A nanobody against the DNA-binding protein YbaB

Target, YbaB from Schaalia hyovaginalis: MTSEAAMAQIRRIEEQVAQANQRADLMKSFQQRVEELRGTATSQRREVSVQVDSGGRLTDVEFTAGFAKLSTQEMADVFLRTLAAARKDAAATARILAIDTFGEDSPVTEQLLAAYERTMPAAPEETGAPPKNRGPILRREL

Starting nanobody: EVQLVESGGGVVQPGGSLRLSCVASRITVSGRPMAWYRQTPGNQRDWLATILSDDRTLYADSVKGRFTVSRDNAKNTVYLQMNSLRPEDTALYYCRDVLDNYWGQGTLVTVSS

Folding the sequences together gives this model.
């Protein structure tokens, strides 16, 4: 191997290391933004407002006098719909942050969004239908 | 406290245009992702458009080609230019600071003959 070919290979390795460091810095920045990410939703008649973190965990709930006027079944239904909407907002927000950090066409963005969608539950399809009986309303399997 | 104040809503005929404004205080809109949403009665807020930290823009399919998001850093203002308006664009329109999750109070747009 010539001395010139050896120096060119060293420069390629140095460029690869710099690119890896840049990707690591962007990932750290994204992780910090996601840690602070919140998704929110408010029910149609403002009975309840819900906030969740990036994992879809409940971080805040606010109820109004309008919520207290609902039947217990309506309370459960409006809360679960609003929670699902807050989780959908968190997912949409994570998408915006990924694109802002890595770019829309980056393979990193595609991988993160696919992984994130896999972990977030879908919203219920019908808001007016009663939930099917699945035991206690509060889902004690938690 | 951060405040976002939307204005520019009104009544317009189908095919018409409006420009909405979102004036921010206590934050600078430059270099921050800012978004527009709208809400119809009985529905959650729908995302419409985002201007990213570097001024790239993203749009929902329902408004792509008709709406344009932009900002004027000197006025600390984000705009939504709405063209070719349709009756289904009738909604309350909100501006959002995506990073810190602040919302404005909304401005009403009505599209009717």
């Amino acid at each position: 191997m010539t001395s010139e070919a050896a120096m060119a290979q060293i420069r390629r390795i140095e460029e690869q290391v710099a690119q890896a460091n840049q990707r690591a810095d962007l990932m750290k920045s994204f992780q910090q933004r996601v840690e602070e990410l919140r998704g929110t939703a408010t029910s149609q008649r403002r009975e309840v407002s819900v906030q969740v973190d990036s994992g879809g965990r409940l971080t805040d709930v606010e109820f109004t006098a309008g919520f207290a006027k609902l039947s217990t079944q309506e309370m459960a239904d409006v809360f679960l719909r609003t929670l699902a909407a807050a989780r959908k907002d968190a997912a949409a927000t994570a998408r915006i942050l990924a694109i802002d950090t890595f770019g829309e066409d980056s393979p990193v963005t595609e991988q993160l969004l696919a992984a994130y969608e896999r972990t977030m539950p879908a919203a219920p399809e019908e808001t007016g239908a009663p939930p099917k009986n699945r035991g206690p309303i509060l889902r004690r399997e938690l | 406290e951060v405040q976002l104040v939307e204005s520019g809503g009104g009544v317009v005929q189908p095919g018409g245009s409006l420009r909405l404004s979102c004036v921010a205080s206590r934050i600078t809109v430059s270099g921050r992702p800012m978004a527009w949403y709208r809400q119809t009665p009985g529905n959650q807020r729908d995302w419409l458009a985002t201007i990213l930290s570097d001024d790239r823009t993203l749009y929902a399919d329902s408004v792509k080609g008709r709406f344009t998001v932009s900002r004027d850093n000197a006025k600390n203002t984000v705009y939504l230019q709405m063209n070719s308006l349709r009756p289904e664009d009738t909604a309350l329109y909100y501006c959002r600071d995506v990073l810190d999750n602040y919302w404005g109070q909304g401005t009403l747009v009505t599209v009717s003959s």

The site was largely helical. Ile96 and Ile99 of the target offered a hydrophobic surface, with Asp89, Asp100 and Glu104 as acidic neighbours, while Arg33 and Arg38 supplied positive charge. The nanobody approached with CDR2, CDR3 and part of its framework. Numbering is sequential along each chain, with no antibody scheme applied. All structures and binding outcomes here were computed rather than measured.

The first mutant was T50S/L52F/L58Y/L99P. Binder Thr50 grazed the target's Ile96, while Leu52, Leu58 and Leu99 rested against its Asp100, Ile99 and Arg33, respectively. Where these substitutions were made, predicted affinity fell sharply. No reliable pose emerged. Proline may have distorted CDR3, or two new rings crowded CDR2, but the effects could not be separated.

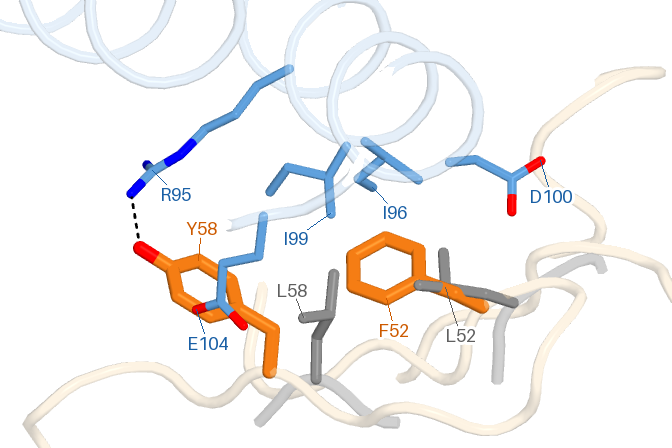
L52F and L58Y near target Ile96, Ile99, Asp100 and Glu104, with old side chains gray, new ones orange and target residues blue. Here and below, any dashes link polar atoms that lie close in one sampled model; the text counts only contacts that most of the models share.

L52D was examined next, changing only the CDR2 leucine that lay against target Asp100. Predicted binding was greatly diminished, and the nanobody had no convincing placement. A carboxylate here would probably repel Asp100 and be costly to bury beside the isoleucines.

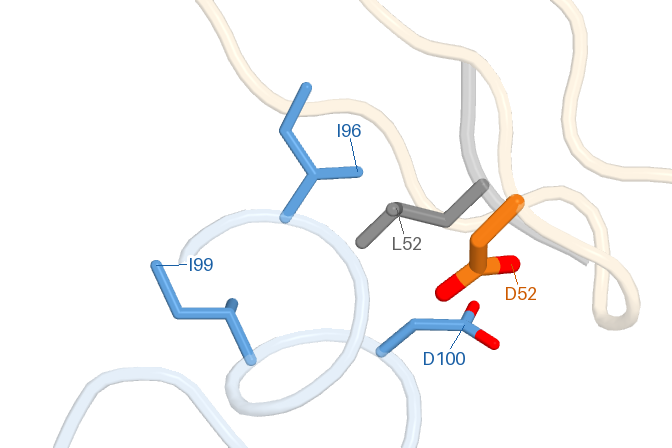
L52D with target Ile96, Ile99 and Asp100.

T50E/S53A/R96Y/N101D altered both loops. Binder Ser53 hydrogen-bonded to target Asp100 through backbone and side chain, and Arg96 made a salt bridge to target Asp89 and a hydrogen bond to Thr93. Thr50 and Asn101 made only glancing contacts. The result was predicted to be a far looser binder than the starting design, with no dependable pose. Removing two polar anchors while adding two acids could explain this, though no substitution was isolated.

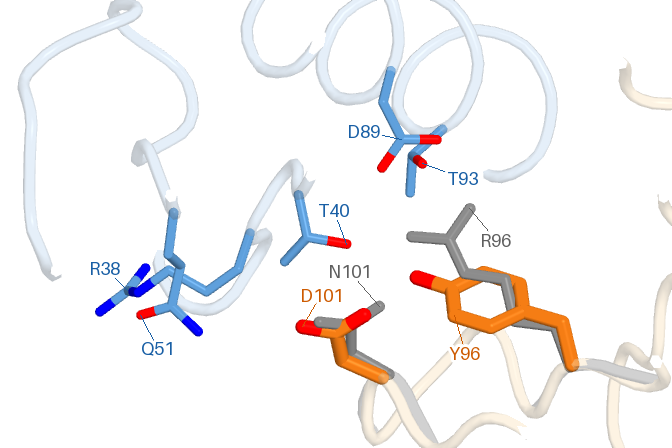
R96Y and N101D, laid onto the earlier design's pose, with target Arg38, Thr40, Gln51, Asp89 and Thr93.

T50D/L52R/L99V/N101A replaced the leucines on target Asp100 and Arg33, along with the two lightly engaged residues. This variant was expected to bind worse. Arg52 lay along the target's Ile99 and Asp100 and formed a salt bridge with Glu104, and Asp50 met its Ile96. However, Val99 hardly reached target Arg33, and binder Arg56 and Leu58 both let go of target Ile99. These losses, or an acid against a hydrophobic surface, may have outweighed the gains.

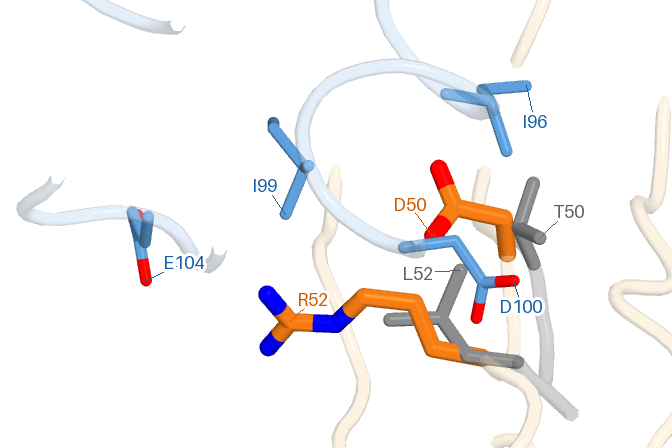
L52R and T50D with target Ile96, Ile99, Asp100 and Glu104.

D54N changed a CDR2 aspartate that had no steady contact with the target. With it, predicted binding improved, and this became the working design. Asn54 made no steady contact either, and binder Arg56 lost its hydrogen bond to the backbone of target Ile99, so the contacts did not explain the gain. Removing a negative charge from a loop facing Asp100 and Glu104 may have helped at longer range.

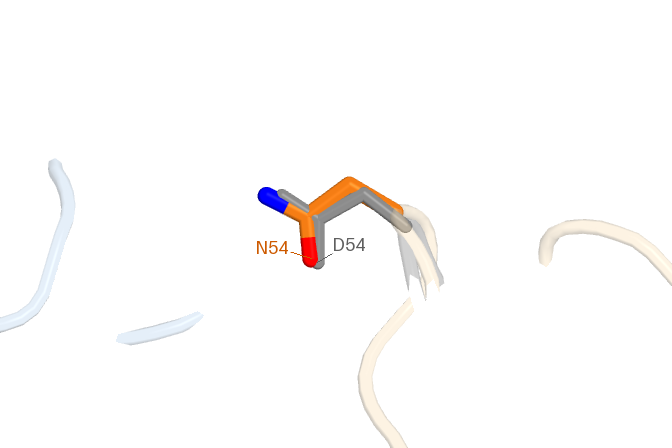
D54N, with no target residue close enough to be drawn.

L52F was then made alone, replacing the leucine on target Asp100. Modelled affinity was essentially preserved, and the leucine was kept. The ring spread across the target's Ile96, Ile99 and Asp100, but the pose shifted and binder Leu58 came off Ile99. One hydrophobic contact seemed to have been traded for another.

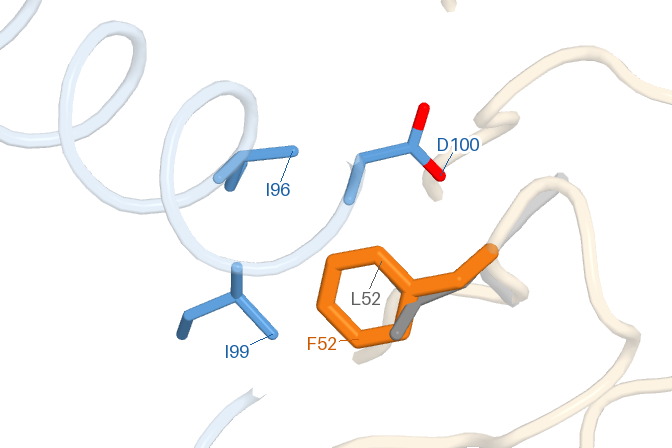
L52F with target Ile96, Ile99 and Asp100.

L99E changed the CDR3 leucine lying against target Arg33. Predicted binding was enhanced, and the substitution joined D54N in the working design. Glutamate kept the packing and added a salt bridge to that arginine. It probably suited the position because its methylenes could lie along the arginine while its carboxylate paired with the guanidinium.

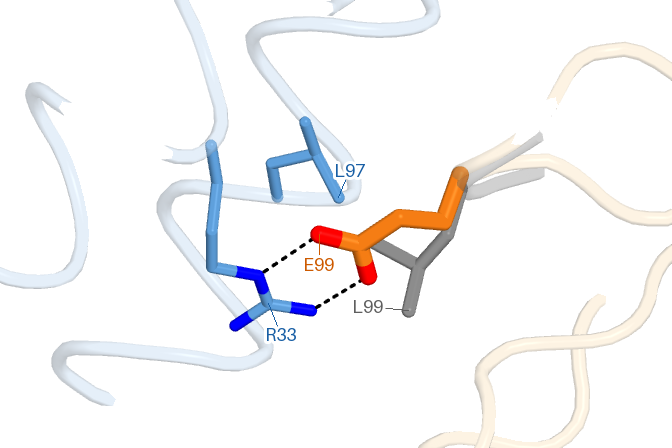
L99E with target Arg33 and Leu97.

P33V replaced a CDR1 proline that had come to rest on target Asp100. The mutant was computed to be about as tight a binder as the working design and was not retained. Valine made the same contact. Binder Arg56 gained a salt bridge to target Glu104, and binder Tyr94 a hydrogen bond to target Arg46, without evident benefit.

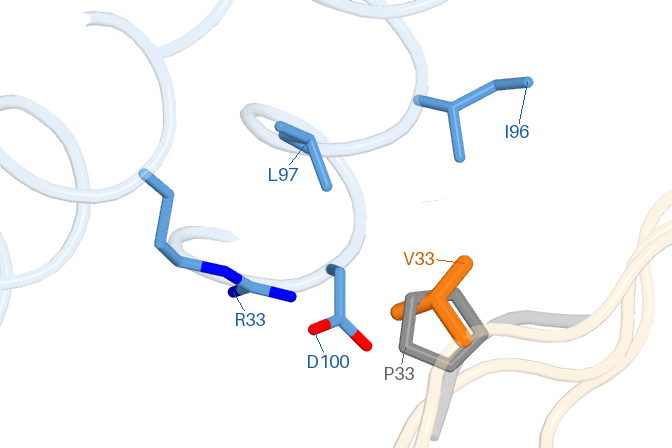
P33V with target Arg33, Ile96, Leu97 and Asp100.

L58Y altered the CDR2 leucine then touching the target's Ile99 and Glu104. This variant was predicted to bind worse and was set aside. Tyrosine lay against Glu104 and hydrogen-bonded to it, but left Ile99 as the pose shifted. An exposed hydrogen bond, competing with water, was probably poor compensation for that aliphatic contact.

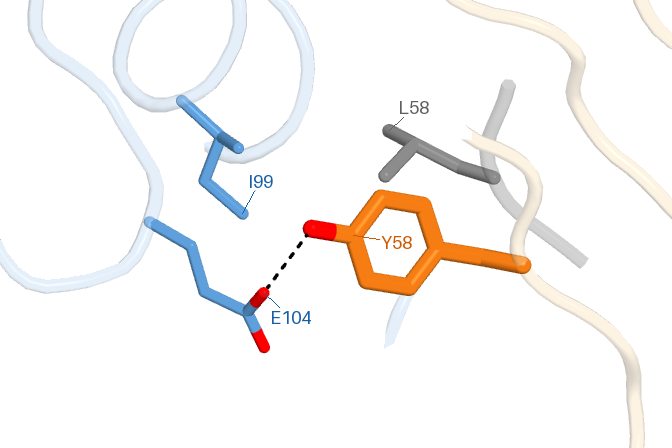
L58Y with target Ile99 and Glu104.

E99D shortened the glutamate that both lay along target Arg33 and paired with its charge. With this substitution, predicted binding held steady, and glutamate stayed. Aspartate kept the salt bridge without the packing, suggesting that charge mattered more here than length.

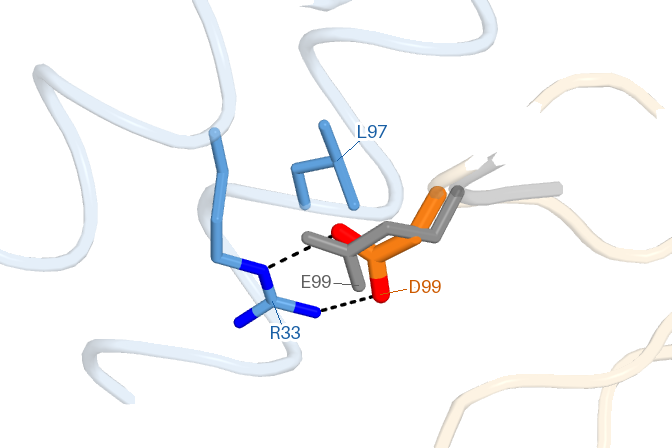
E99D with target Arg33 and Leu97.

P33I/L52I/R96M/N101M changed two binder residues on target Asp100, the arginine paired with target Asp89, and the asparagine brushing target Arg38, Thr40 and Gln51. Modelled affinity dropped steeply, and no pose could be trusted. Methionine could not have kept the Asp89 salt bridge, a plausible cause, although the two branched isoleucines might also have fitted badly.

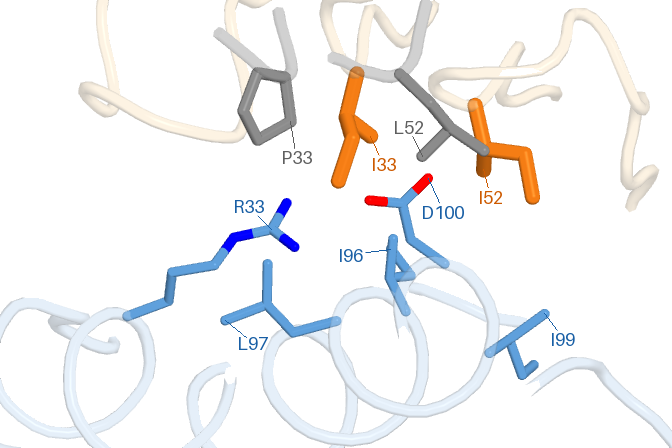
P33I and L52I with target Arg33, Ile96, Leu97, Ile99 and Asp100.

V98Q lengthened a CDR3 residue that only skimmed the target's Thr93 and Ile96. Predicted binding was largely unaffected, and valine remained. Gln98 and binder Thr50 both settled against target Ile96, but binder Glu99 came close to the like charge of target Asp100. The added packing and the repulsion may have cancelled.

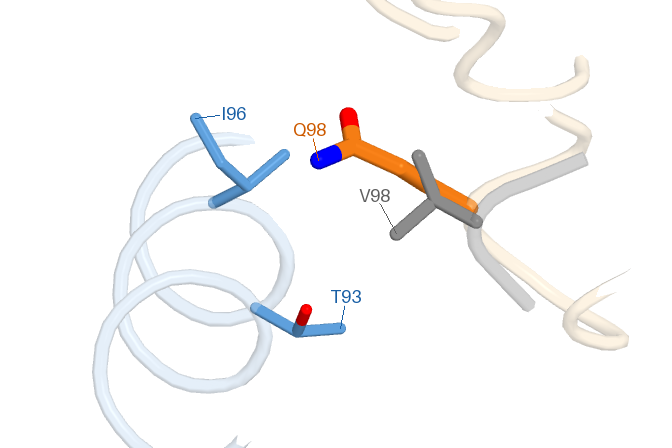
V98Q with target Thr93 and Ile96.

V29I/P33V/T50A/N101T touched all three CDRs. Binder Val29 had no steady contact, Pro33 sat on target Asp100, Thr50 grazed target Ile96, and Asn101 brushed the region around target Arg38 and Thr40. The mutant was predicted to be a tighter binder and became the working design, with all four substitutions. Thr101 now packed against Arg38 and Thr40, while positions 29, 33 and 50 kept their former roles. Binder Trp47, Val98 and Glu99 gained contacts with the target's Ile96, Thr93 and Leu97, respectively, though Glu99 kept only its salt bridge to Arg33. Alanine may have let the surfaces settle closer, but no single substitution could be credited, and P33V alone had been neutral.

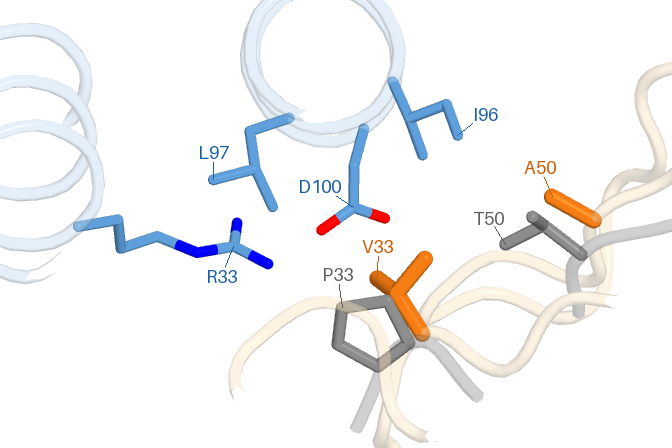
P33V and T50A with target Arg33, Ile96, Leu97 and Asp100.

L58I/R96K/V98L/T101A changed the binder residues contacting, in order, the target's Ile99, Asp89, Thr93 and the Arg38/Thr40 pair. The variant was expected to bind worse and was dropped. Lysine kept the salt bridge, and Ile58 and Leu98 both reached target Ile96. But the pose shifted, Ala101 scarcely touched its partners, and binder Glu99 left target Leu97. Extra packing on Ile96 apparently did not repay those losses.

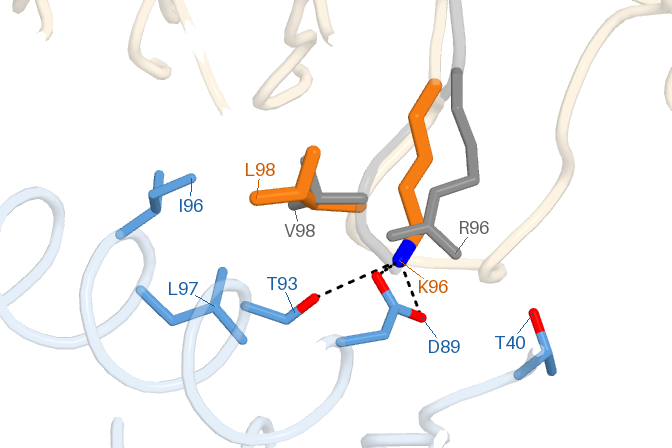
R96K and V98L with target Thr40, Asp89, Thr93, Ile96 and Leu97.

S53Y/R56H/V98F/E99D replaced the serine bonded to target Asp100, an arginine by now without steady contact, the valine on target Thr93, and the glutamate on target Arg33 and Leu97. With these, predicted binding weakened, and none was kept. The nanobody docked differently, with Tyr53 on the target's Lys88, Asp89 and Ala92, and Phe98 on its Arg95, Ile96 and Ile99. Asp99 had no steady partner. Since E99D alone had been tolerated earlier, the two bulky rings were the likelier cause.

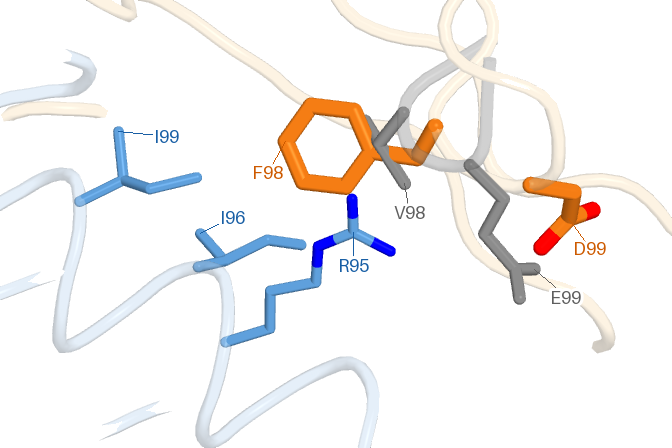
V98F and E99D, with the old binder laid onto the new pose, near target Arg95, Ile96 and Ile99.

S53L changed only the serine with its two hydrogen bonds to target Asp100. Predicted affinity fell a long way. The pose shifted, both bonds disappeared, and Leu53 merely grazed target Lys88. Leucine lacked the hydroxyl, and its bulk probably also kept the backbone away from the carboxylate.

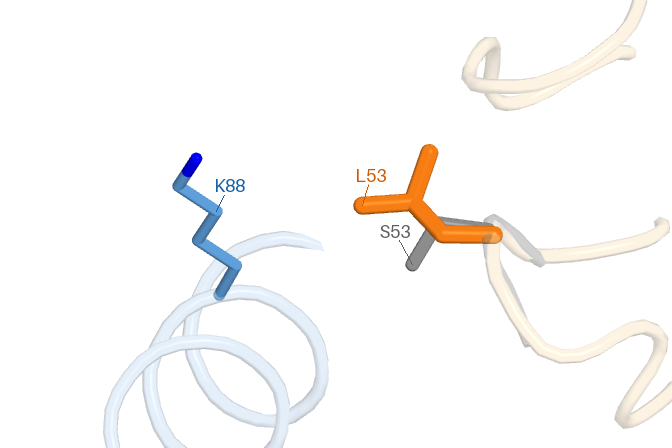
S53L, with the old binder laid onto the new pose, near target Lys88.

The best design overall carried V29I/P33V/T50A/D54N/L99E/N101T. It was predicted to bind far better than the starting nanobody, with a confidently modelled interface.

Final nanobody: EVQLVESGGGVVQPGGSLRLSCVASRITISGRVMAWYRQTPGNQRDWLAAILSNDRTLYADSVKGRFTVSRDNAKNTVYLQMNSLRPEDTALYYCRDVEDTYWGQGTLVTVSS

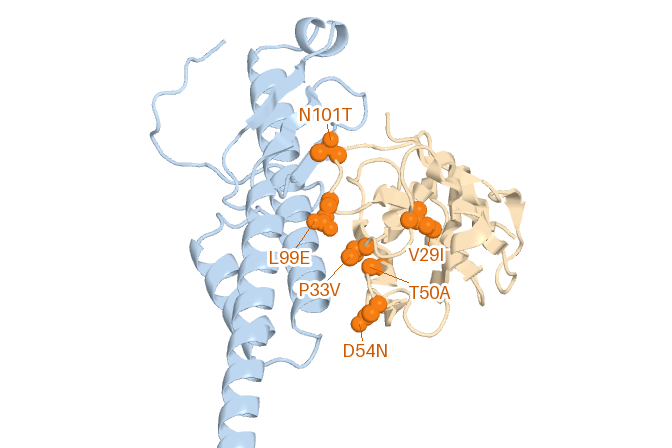
The final complex, with the target pale blue, the binder pale orange and side chains that differ from the start as orange spheres.

The predictions favored polar anchors around a snug hydrophobic centre. Target Asp100 was best served by serine at binder position 53, and target Arg33 by an acid at 99, either glutamate or aspartate. Arginine at 96 paired with target Asp89, and every mutant replacing it fared worse, though always alongside other substitutions. The target's Ile96 and Ile99 were covered by binder Trp47, Leu52 and Leu58, with phenylalanine tolerated at 52. Neutral asparagine was preferred to aspartate at 54, while valine at 33, alanine at 50 and threonine at 101 were supported only as part of a group. The predictions argued against an acid at 52, bulk at 53 and tyrosine at 58, and against pursuing Glu104 at the expense of the existing contacts with Ile99.